Scientist: The target is a bacterial DUF7660 domain-containing protein.

Target sequence: MELYKEILKVDSQKDFVKFIKLLLLDFKKNQDEWENRTVDSYLEGILAWIDDMDGYFENNNIKKPENISWNFFANALYAARIYE

Starting minibinder sequence: SKKIAKKYLKEFEVRAKELAKLMKAAQTDDLNVKLANLEKAIDISRIAIDILDEALKAAPDNPEAIYHRKRVANTKTQLKIARIPTKKEIKKQ

Predicted complex (target, then binder):
């Protein structure tokens, strides 16, 4: 199962819970694909990606929403694996 | 200073054009060519971010440098994400 494809399906709380379970398995199974492998480095990745999030919306031609979605939340957590 | 930041923004424009060409070249069914161009694009995006960081050192509130840095950082992340399945598909061959 390819995690980047599962992000496309995240539209609800239930989808997000499923995504988080897959993200945990990805962490355990594919350590070499994670650059941010510690709690502090992962939190720093989330921080940096959210601080730069206007770039995400601009690059995808998406209007910046007033409220974040489950999909946006999943994208942040997925990117945080390798965000520098 | 504004003059120094403007110099770095001109240097960024050169790298941005190079990055766009590499990203277009990565749109191919030849997995080895795709991977090679993704790797180059990731490297150029790092250089572009470094240039923008120098511009921001000189002019921390420069709106153009802030805008471009956020976009290039996101682009680099998407390139690194695209590289993962590309490497996996090559390994299957």
């Amino acid at each position: 199962m390819e995690l980047y494809k599962e992000i496309l399906k995240v539209d609800s709380q239930k989808d997000f819970v499923k995504f988080i379970k897959l993200l945990l398995l990805d962490f355990k199974k594919n350590q070499d694909e994670w650059e941010n492998r510690t709690v502090d480095s992962y939190l720093e990745g989330i921080l940096a990606w959210i601080d730069d999030m206007d770039g995400y919306f601009e690059n995808n031609n998406i209007k910046k929403p007033e409220n974040i979605s489950w999909n946006f939340f999943a994208n942040a957590l997925y990117a945080a694996r390798i965000y520098e | 200073s504004k003059k120094i930041a403007k110099k770095y923004l001109k240097e960024f424009e050169v790298r941005a054009k190079e990055l766009a060409k590499l990203m277009k070249a990565a749109q191919t069914d030849d997995l080895n060519v795709k991977l090679a161009n993704l790797e180059k694009a990731i490297d150029i995006s790092r250089i572009a971010i470094d240039i923008l960081d120098e511009a921001l050192k000189a002019a921390p509130d420069n709106p153009e440098a802030i805008y471009h840095r956020k976009r290039v950082a996101n682009t680099k992340t998407q390139l690194k994400i695209a590289r993962i399945p590309t490497k996996k598909e090559i390994k299957k061959q």

The structures and binding effects here are model predictions, so experiments might show something different.

How would you classify binder substitution K88R: affinity-enhancing, affinity-reducing or neutral?

Colleague: Affinity-enhancing, by prediction. In the binder's third helix, K88 forms a salt bridge with target E33, while arginine reaches both E33 and D26. Its broad charged tip probably suits this pair of acids. Binder R83 also gains a salt bridge to target E35. This candidate becomes the running best.

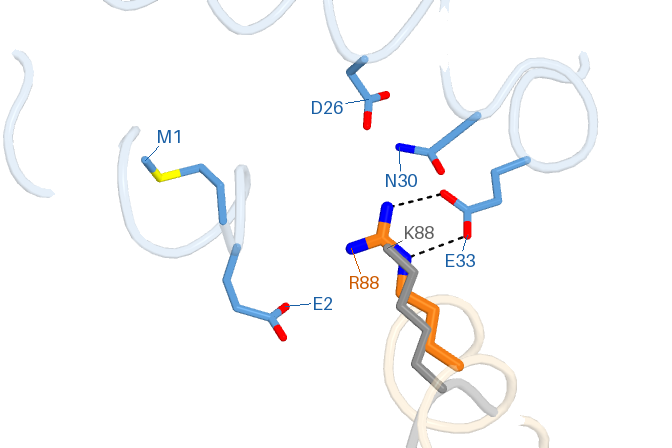
Binder K88R near target D26 and E33, with the old side chain in gray, the new one in orange and target residues in blue. Dashes in these pictures mark polar contacts in a single prediction; the text counts only contacts that most of the models share.

Scientist: If R71N/T77V were the only difference from the running best, would binding remain the same?

Colleague: No, predicted binding falls sharply. Binder R71 rests against target E58 and hydrogen-bonds to N59, while binder T77, further along helix 3, lies against target A79, I82 and Y83. This candidate cannot be placed reliably on the target, so its contacts are unknown and neither substitution can be singled out. Both are dropped.

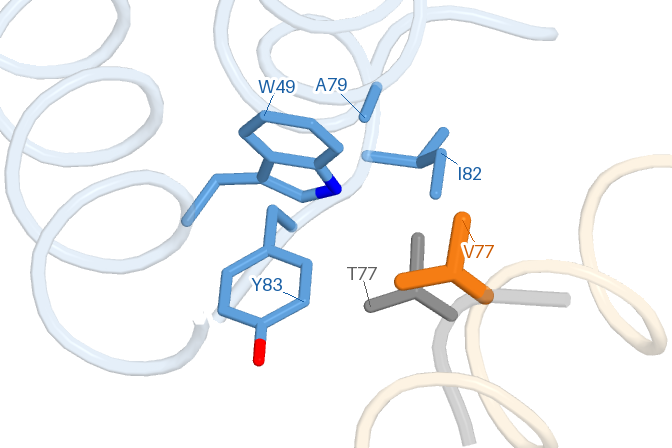
Binder T77V with target W49, A79, I82 and Y83.

Scientist: Does R46E enhance binding?

Colleague: No, it reduces predicted binding. Binder R46, in helix 2, forms a salt bridge with target E84, whereas glutamate makes no lasting contact. Binder K76 also loses its hold on E84, and binder R69 its bridge to target D52. Repulsion between the new acid and E84 is a likely cause. R46 stays.

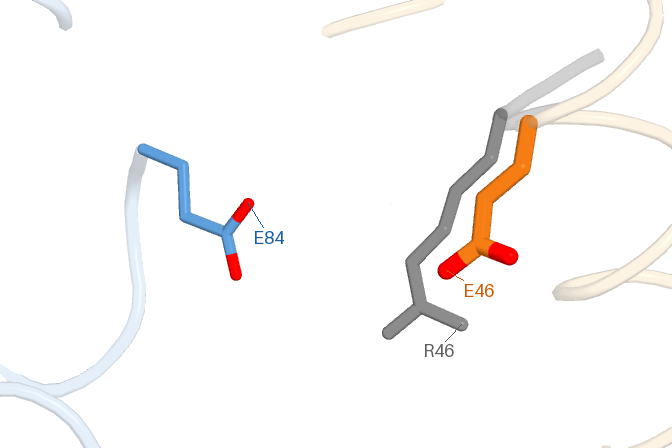
Binder R46E with target E84.

Scientist: How would you classify K57S/T77Y?

Colleague: As predicted to enhance affinity. Binder position 57, in helix 2, has no persistent target contact with either residue. Y77 meets the same target residues as threonine did, A79, I82 and Y83, and its ring may cover that largely nonpolar patch more fully. Binder K80 and I81 also gain packing against target E35 and Y4, respectively. The substitutions come together, so the credit belongs to the pair, and both join the running best.

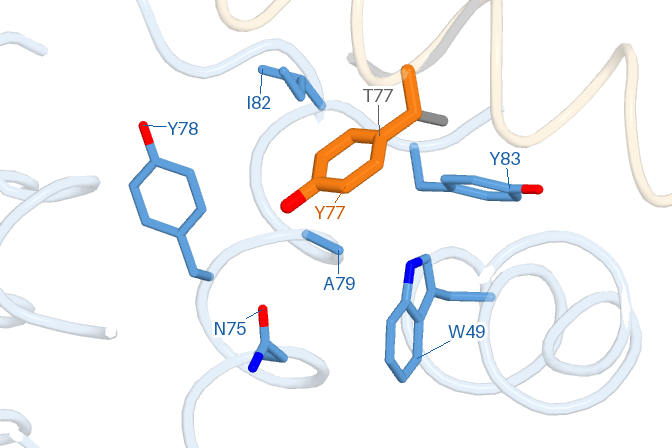
Binder T77Y with target W49, A79, I82 and Y83.

Scientist: Would binding stay the same with T75H/K76Y?

Colleague: No, it is predicted to decrease greatly. In helix 3, binder T75 hydrogen-bonds to target N59, and histidine finds no stable partner. Binder Y76 still lies against target E84, but offers a hydrogen bond where lysine made a salt bridge. The packing just gained on target E35 and Y4 disappears too. Losing either the small hydroxyl side chain or the positive charge could matter, and neither substitution is kept.

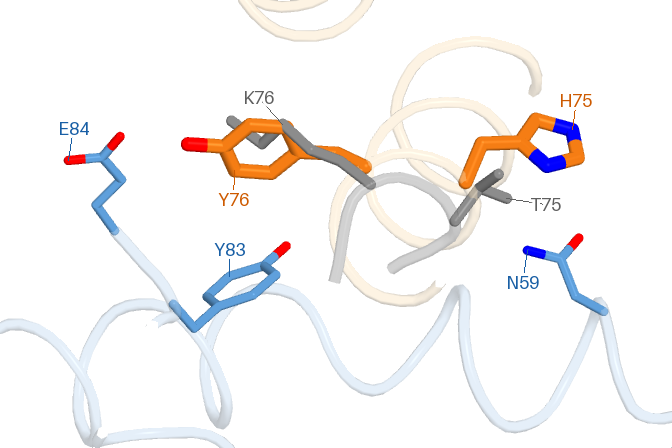
Binder T75H/K76Y with target N59, Y83 and E84.

Scientist: Does A73K/N74W improve binding?

Colleague: No, predicted binding is essentially unaltered. Binder A73 only grazes target D52 and Y83, while lysine presses against both, forms a salt bridge with D52 and hydrogen-bonds to the E84 backbone. At binder position 74, tryptophan trades asparagine's contacts with target G55 and Y56 for W49. Meanwhile, binder Y67 and R71 lose packing against target E58, and binder K70 against target D52. Gains and losses may cancel, and the running best stands.

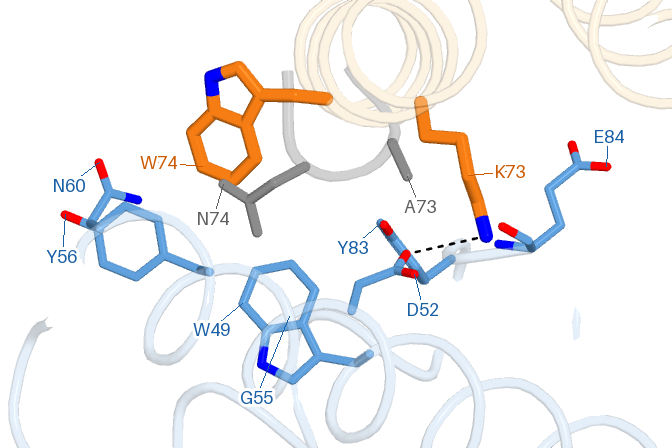
Binder A73K/N74W with target W49, D52, G55, Y56, Y83 and E84.

Scientist: Is Y67K affinity-enhancing, affinity-reducing or neutral?

Colleague: Neutral in the predictions. Tyrosine and lysine at this helix 3 position both lean on target E58. Lysine's long carbon chain may stand in for the ring, but its charge yields no salt bridge. The binder keeps Y67.

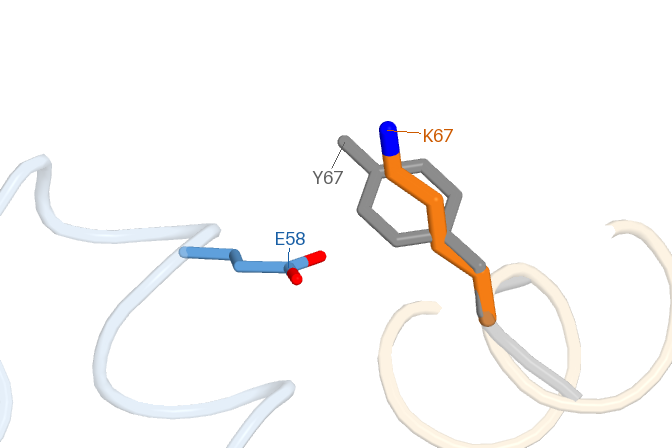
Binder Y67K with target E58.

Scientist: If R46Q were the only difference, would binding remain the same?

Colleague: Yes, it is expected to remain about the same. Glutamine gives up the salt bridge and merely brushes target E84. Binder K76 loses packing on E84 and binder K80 loses its hydrogen bond to the target's I82 backbone, but binder N74 gains hydrogen bonds to target Y83 and the D52 backbone. Taken with R46E, this suggests that position 46 tolerates losing its positive charge better than acquiring a negative one. R46 is retained.

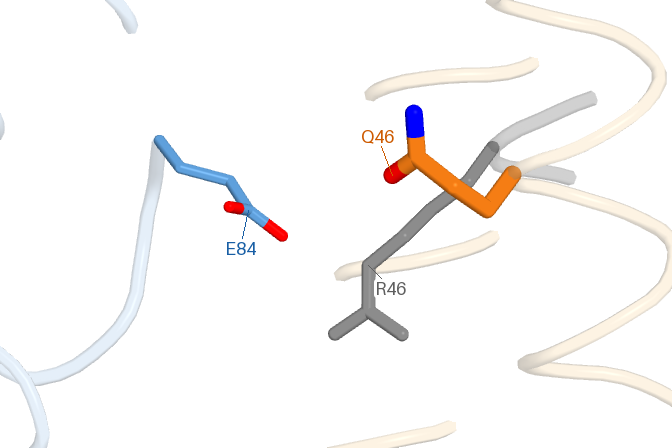
Binder R46Q with target E84.

Scientist: Does Y77F enhance binding?

Colleague: No, it reduces modelled binding. Phenylalanine still sits against target A79, I82 and Y83, although binder K70 and I81 lose packing against target D52 and Y4, respectively. Only the hydroxyl is removed, so it seems to matter, but no hydrogen bond from it to the target explains why. Y77 stays.

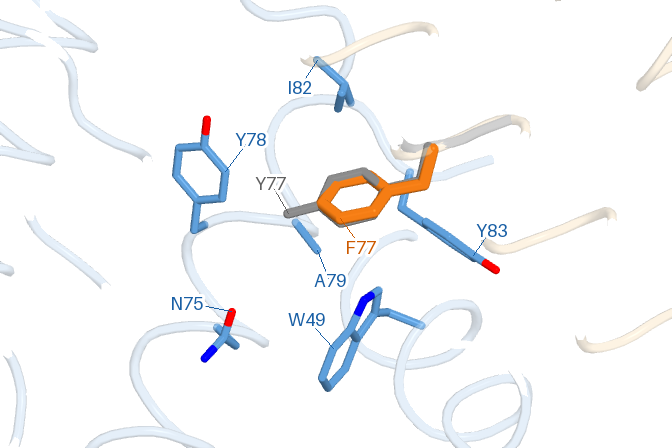
Binder Y77F with target W49, A79, I82 and Y83.

Scientist: How would you classify the reversion R88K?

Colleague: Affinity-reducing, as computed. Arginine bridges target D26 and E33, whereas lysine now only skims target E2. Binder K80 also loses packing on target E35 and its bond to the I82 backbone, and binder I81 loses contact with target Y4. The preference for arginine therefore holds with K57S/T77Y present, and R88 is kept.

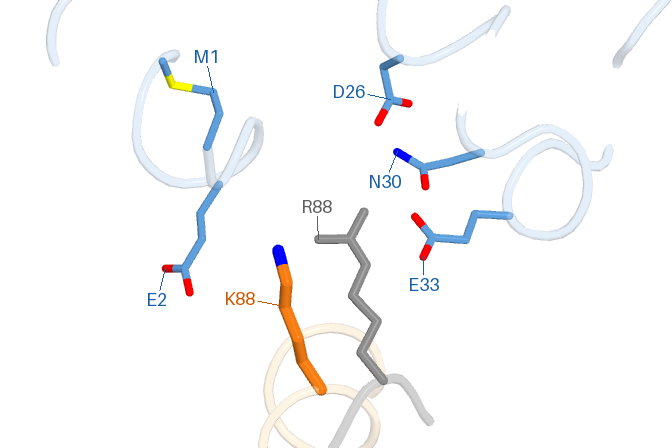
Binder R88K with target E2, D26 and E33.

Scientist: With N74Q alone, would binding remain the same?

Colleague: No, it is predicted to increase. Binder N74 rests on target G55 and Y56. Glutamine keeps those contacts and adds target W49, D52 and Y83, with hydrogen bonds to the W49 side chain and the backbones of W49 and D52. One extra methylene apparently brings the amide within reach of these partners. The gain comes despite losing binder K70's salt bridge to target D54 and the packing on target E35 and Y4. Q74 enters the running best.

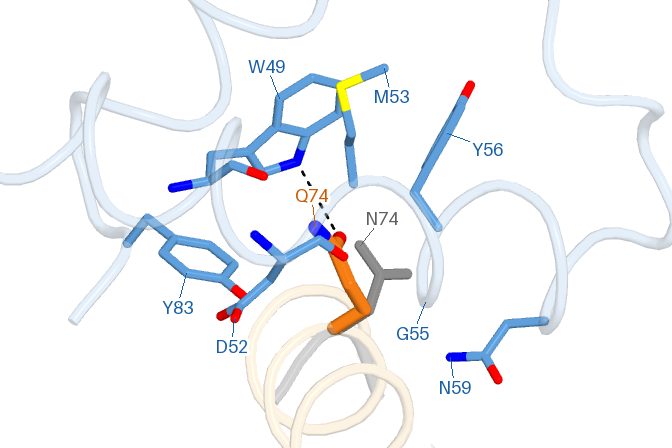
Binder N74Q with target W49, D52, G55, Y56 and Y83.

Scientist: Does R69K strengthen binding?

Colleague: No, computed binding is about the same. In the running best, R69 on helix 3 makes only glancing contact with target D52, and lysine has no regular partner. There seems to be little to lose here, and R69 remains.

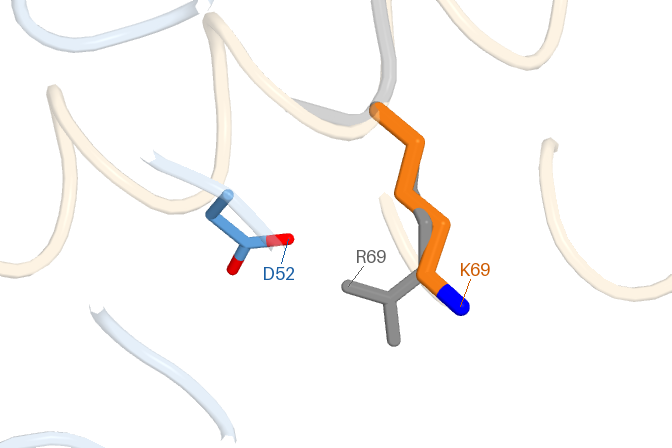
Binder R69K with target D52.

Scientist: Which class does K80Y fall into?

Colleague: Strongly affinity-reducing, by prediction. Binder K80, in helix 3, forms salt bridges with target E35 and E84, lies against I82 and hydrogen-bonds to its backbone. Tyrosine is bulky and uncharged, so it probably cannot fill that role. No dependable bound arrangement emerges for this candidate, leaving its contacts unknown. K80 stays.

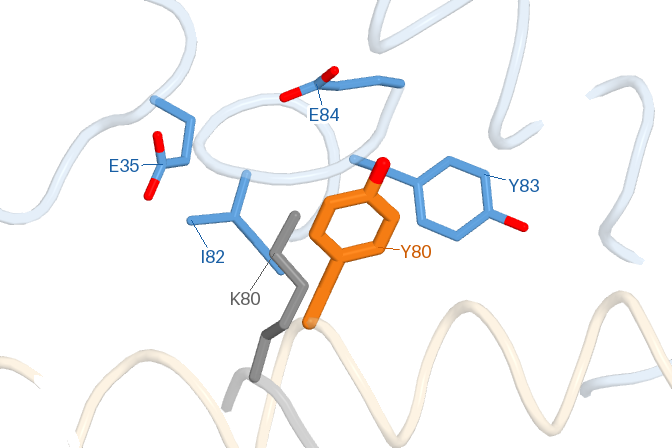
Binder K80Y with target E35, I82, Y83 and E84.

Scientist: If I81L were the only difference, would binding be unchanged?

Colleague: No, modelled binding increases. Both side chains nestle against target Y78 and I82, and neighboring binder K80 gains packing on target E84. Leucine branches further from the backbone and may fit this hydrophobic surface better, though its unchanged partners leave the reason uncertain. L81 is carried forward.

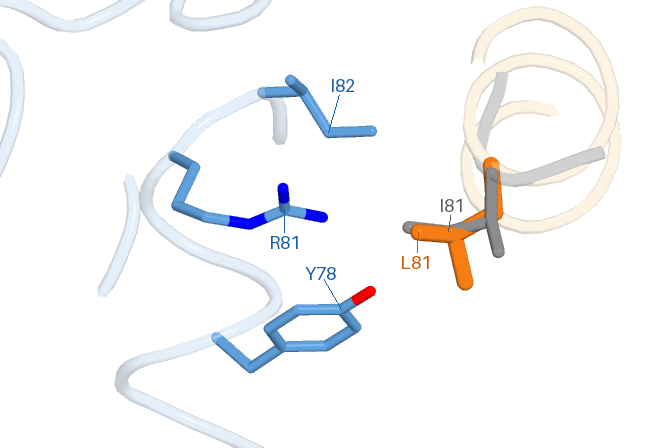
Binder I81L with target Y78, R81 and I82.

Scientist: Does K91N enhance binding?

Colleague: No, predicted binding hardly moves. Binder K91, near the end of helix 3, pairs with target D32, and asparagine has no sustained contact. A salt bridge so near the binder's tip may be too mobile or exposed to water to contribute much. The running best keeps K91.

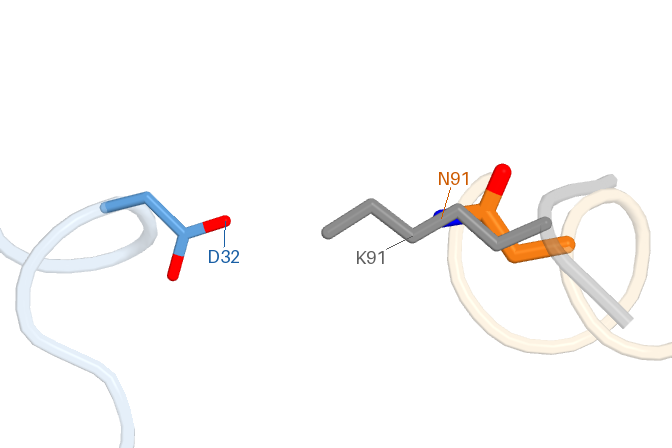
Binder K91N with target D32.

Scientist: How would you classify R71E?

Colleague: As predicted to reduce affinity. Binder R71 lies along target E58 and N59 and hydrogen-bonds to N59, and glutamate maintains none of this, plausibly because E58 repels it. Binder Y67 also loses packing on E58, and binder Q74 loses its hydrogen bonds to target W49. New contacts from binder R46, R69 and K80 to target E84, D52 and E35, respectively, do not appear to compensate. R71 stays.

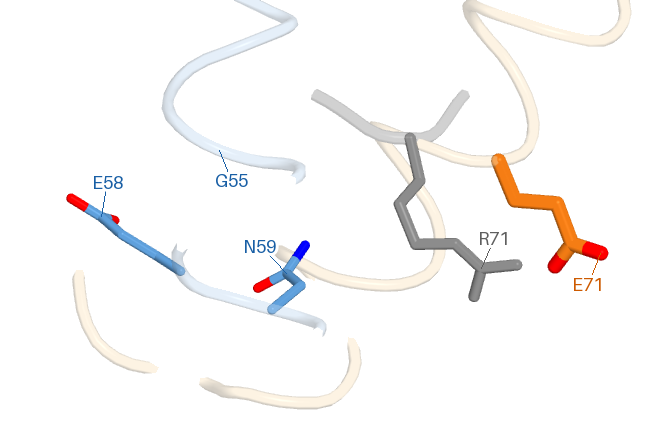
Binder R71E with target G55, E58 and N59.

Scientist: Which design is best overall?

Colleague: The one carrying K57S/N74Q/T77Y/I81L/K88R. It is predicted to bind far better than the starting design, with a confidently modelled interface.

Final sequence: SKKIAKKYLKEFEVRAKELAKLMKAAQTDDLNVKLANLEKAIDISRIAIDILDEALSAAPDNPEAIYHRKRVAQTKYQLKLARIPTKREIKKQ

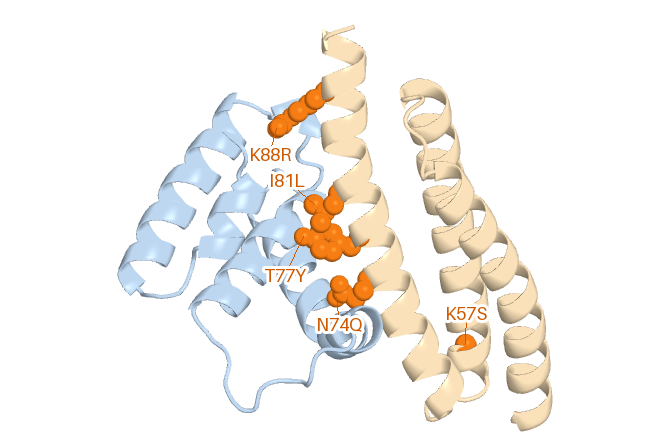
The whole final complex, with the target in pale blue, the binder in pale orange and the side chains that differ from the start as orange spheres.

Scientist: What does this target want from a binder?

Colleague: The predictions favor an interface carried by helix 3, with close packing at its center and positive side chains facing the target's acids. At the center, they favor glutamine at binder position 74 for hydrogen bonds to target W49 and D52, tyrosine at 77 against target W49, A79, I82 and Y83, and leucine at 81 against target Y78 and I82.

Around these, they favor binder K80 between target E35 and E84, binder R71 beside target E58 and N59, and binder R88 near target E33. Binder T75 and K76 also look worth preserving, though the evidence covers them only as a pair. There is more freedom elsewhere, since R46Q, Y67K, R69K and K91N each leave predicted binding about level.

The predictions argue against glutamate at binder positions 46 and 71, which face target acids, and against tyrosine in place of K80. Even close relatives are disfavored at some positions, as with phenylalanine at 77 and lysine at 88.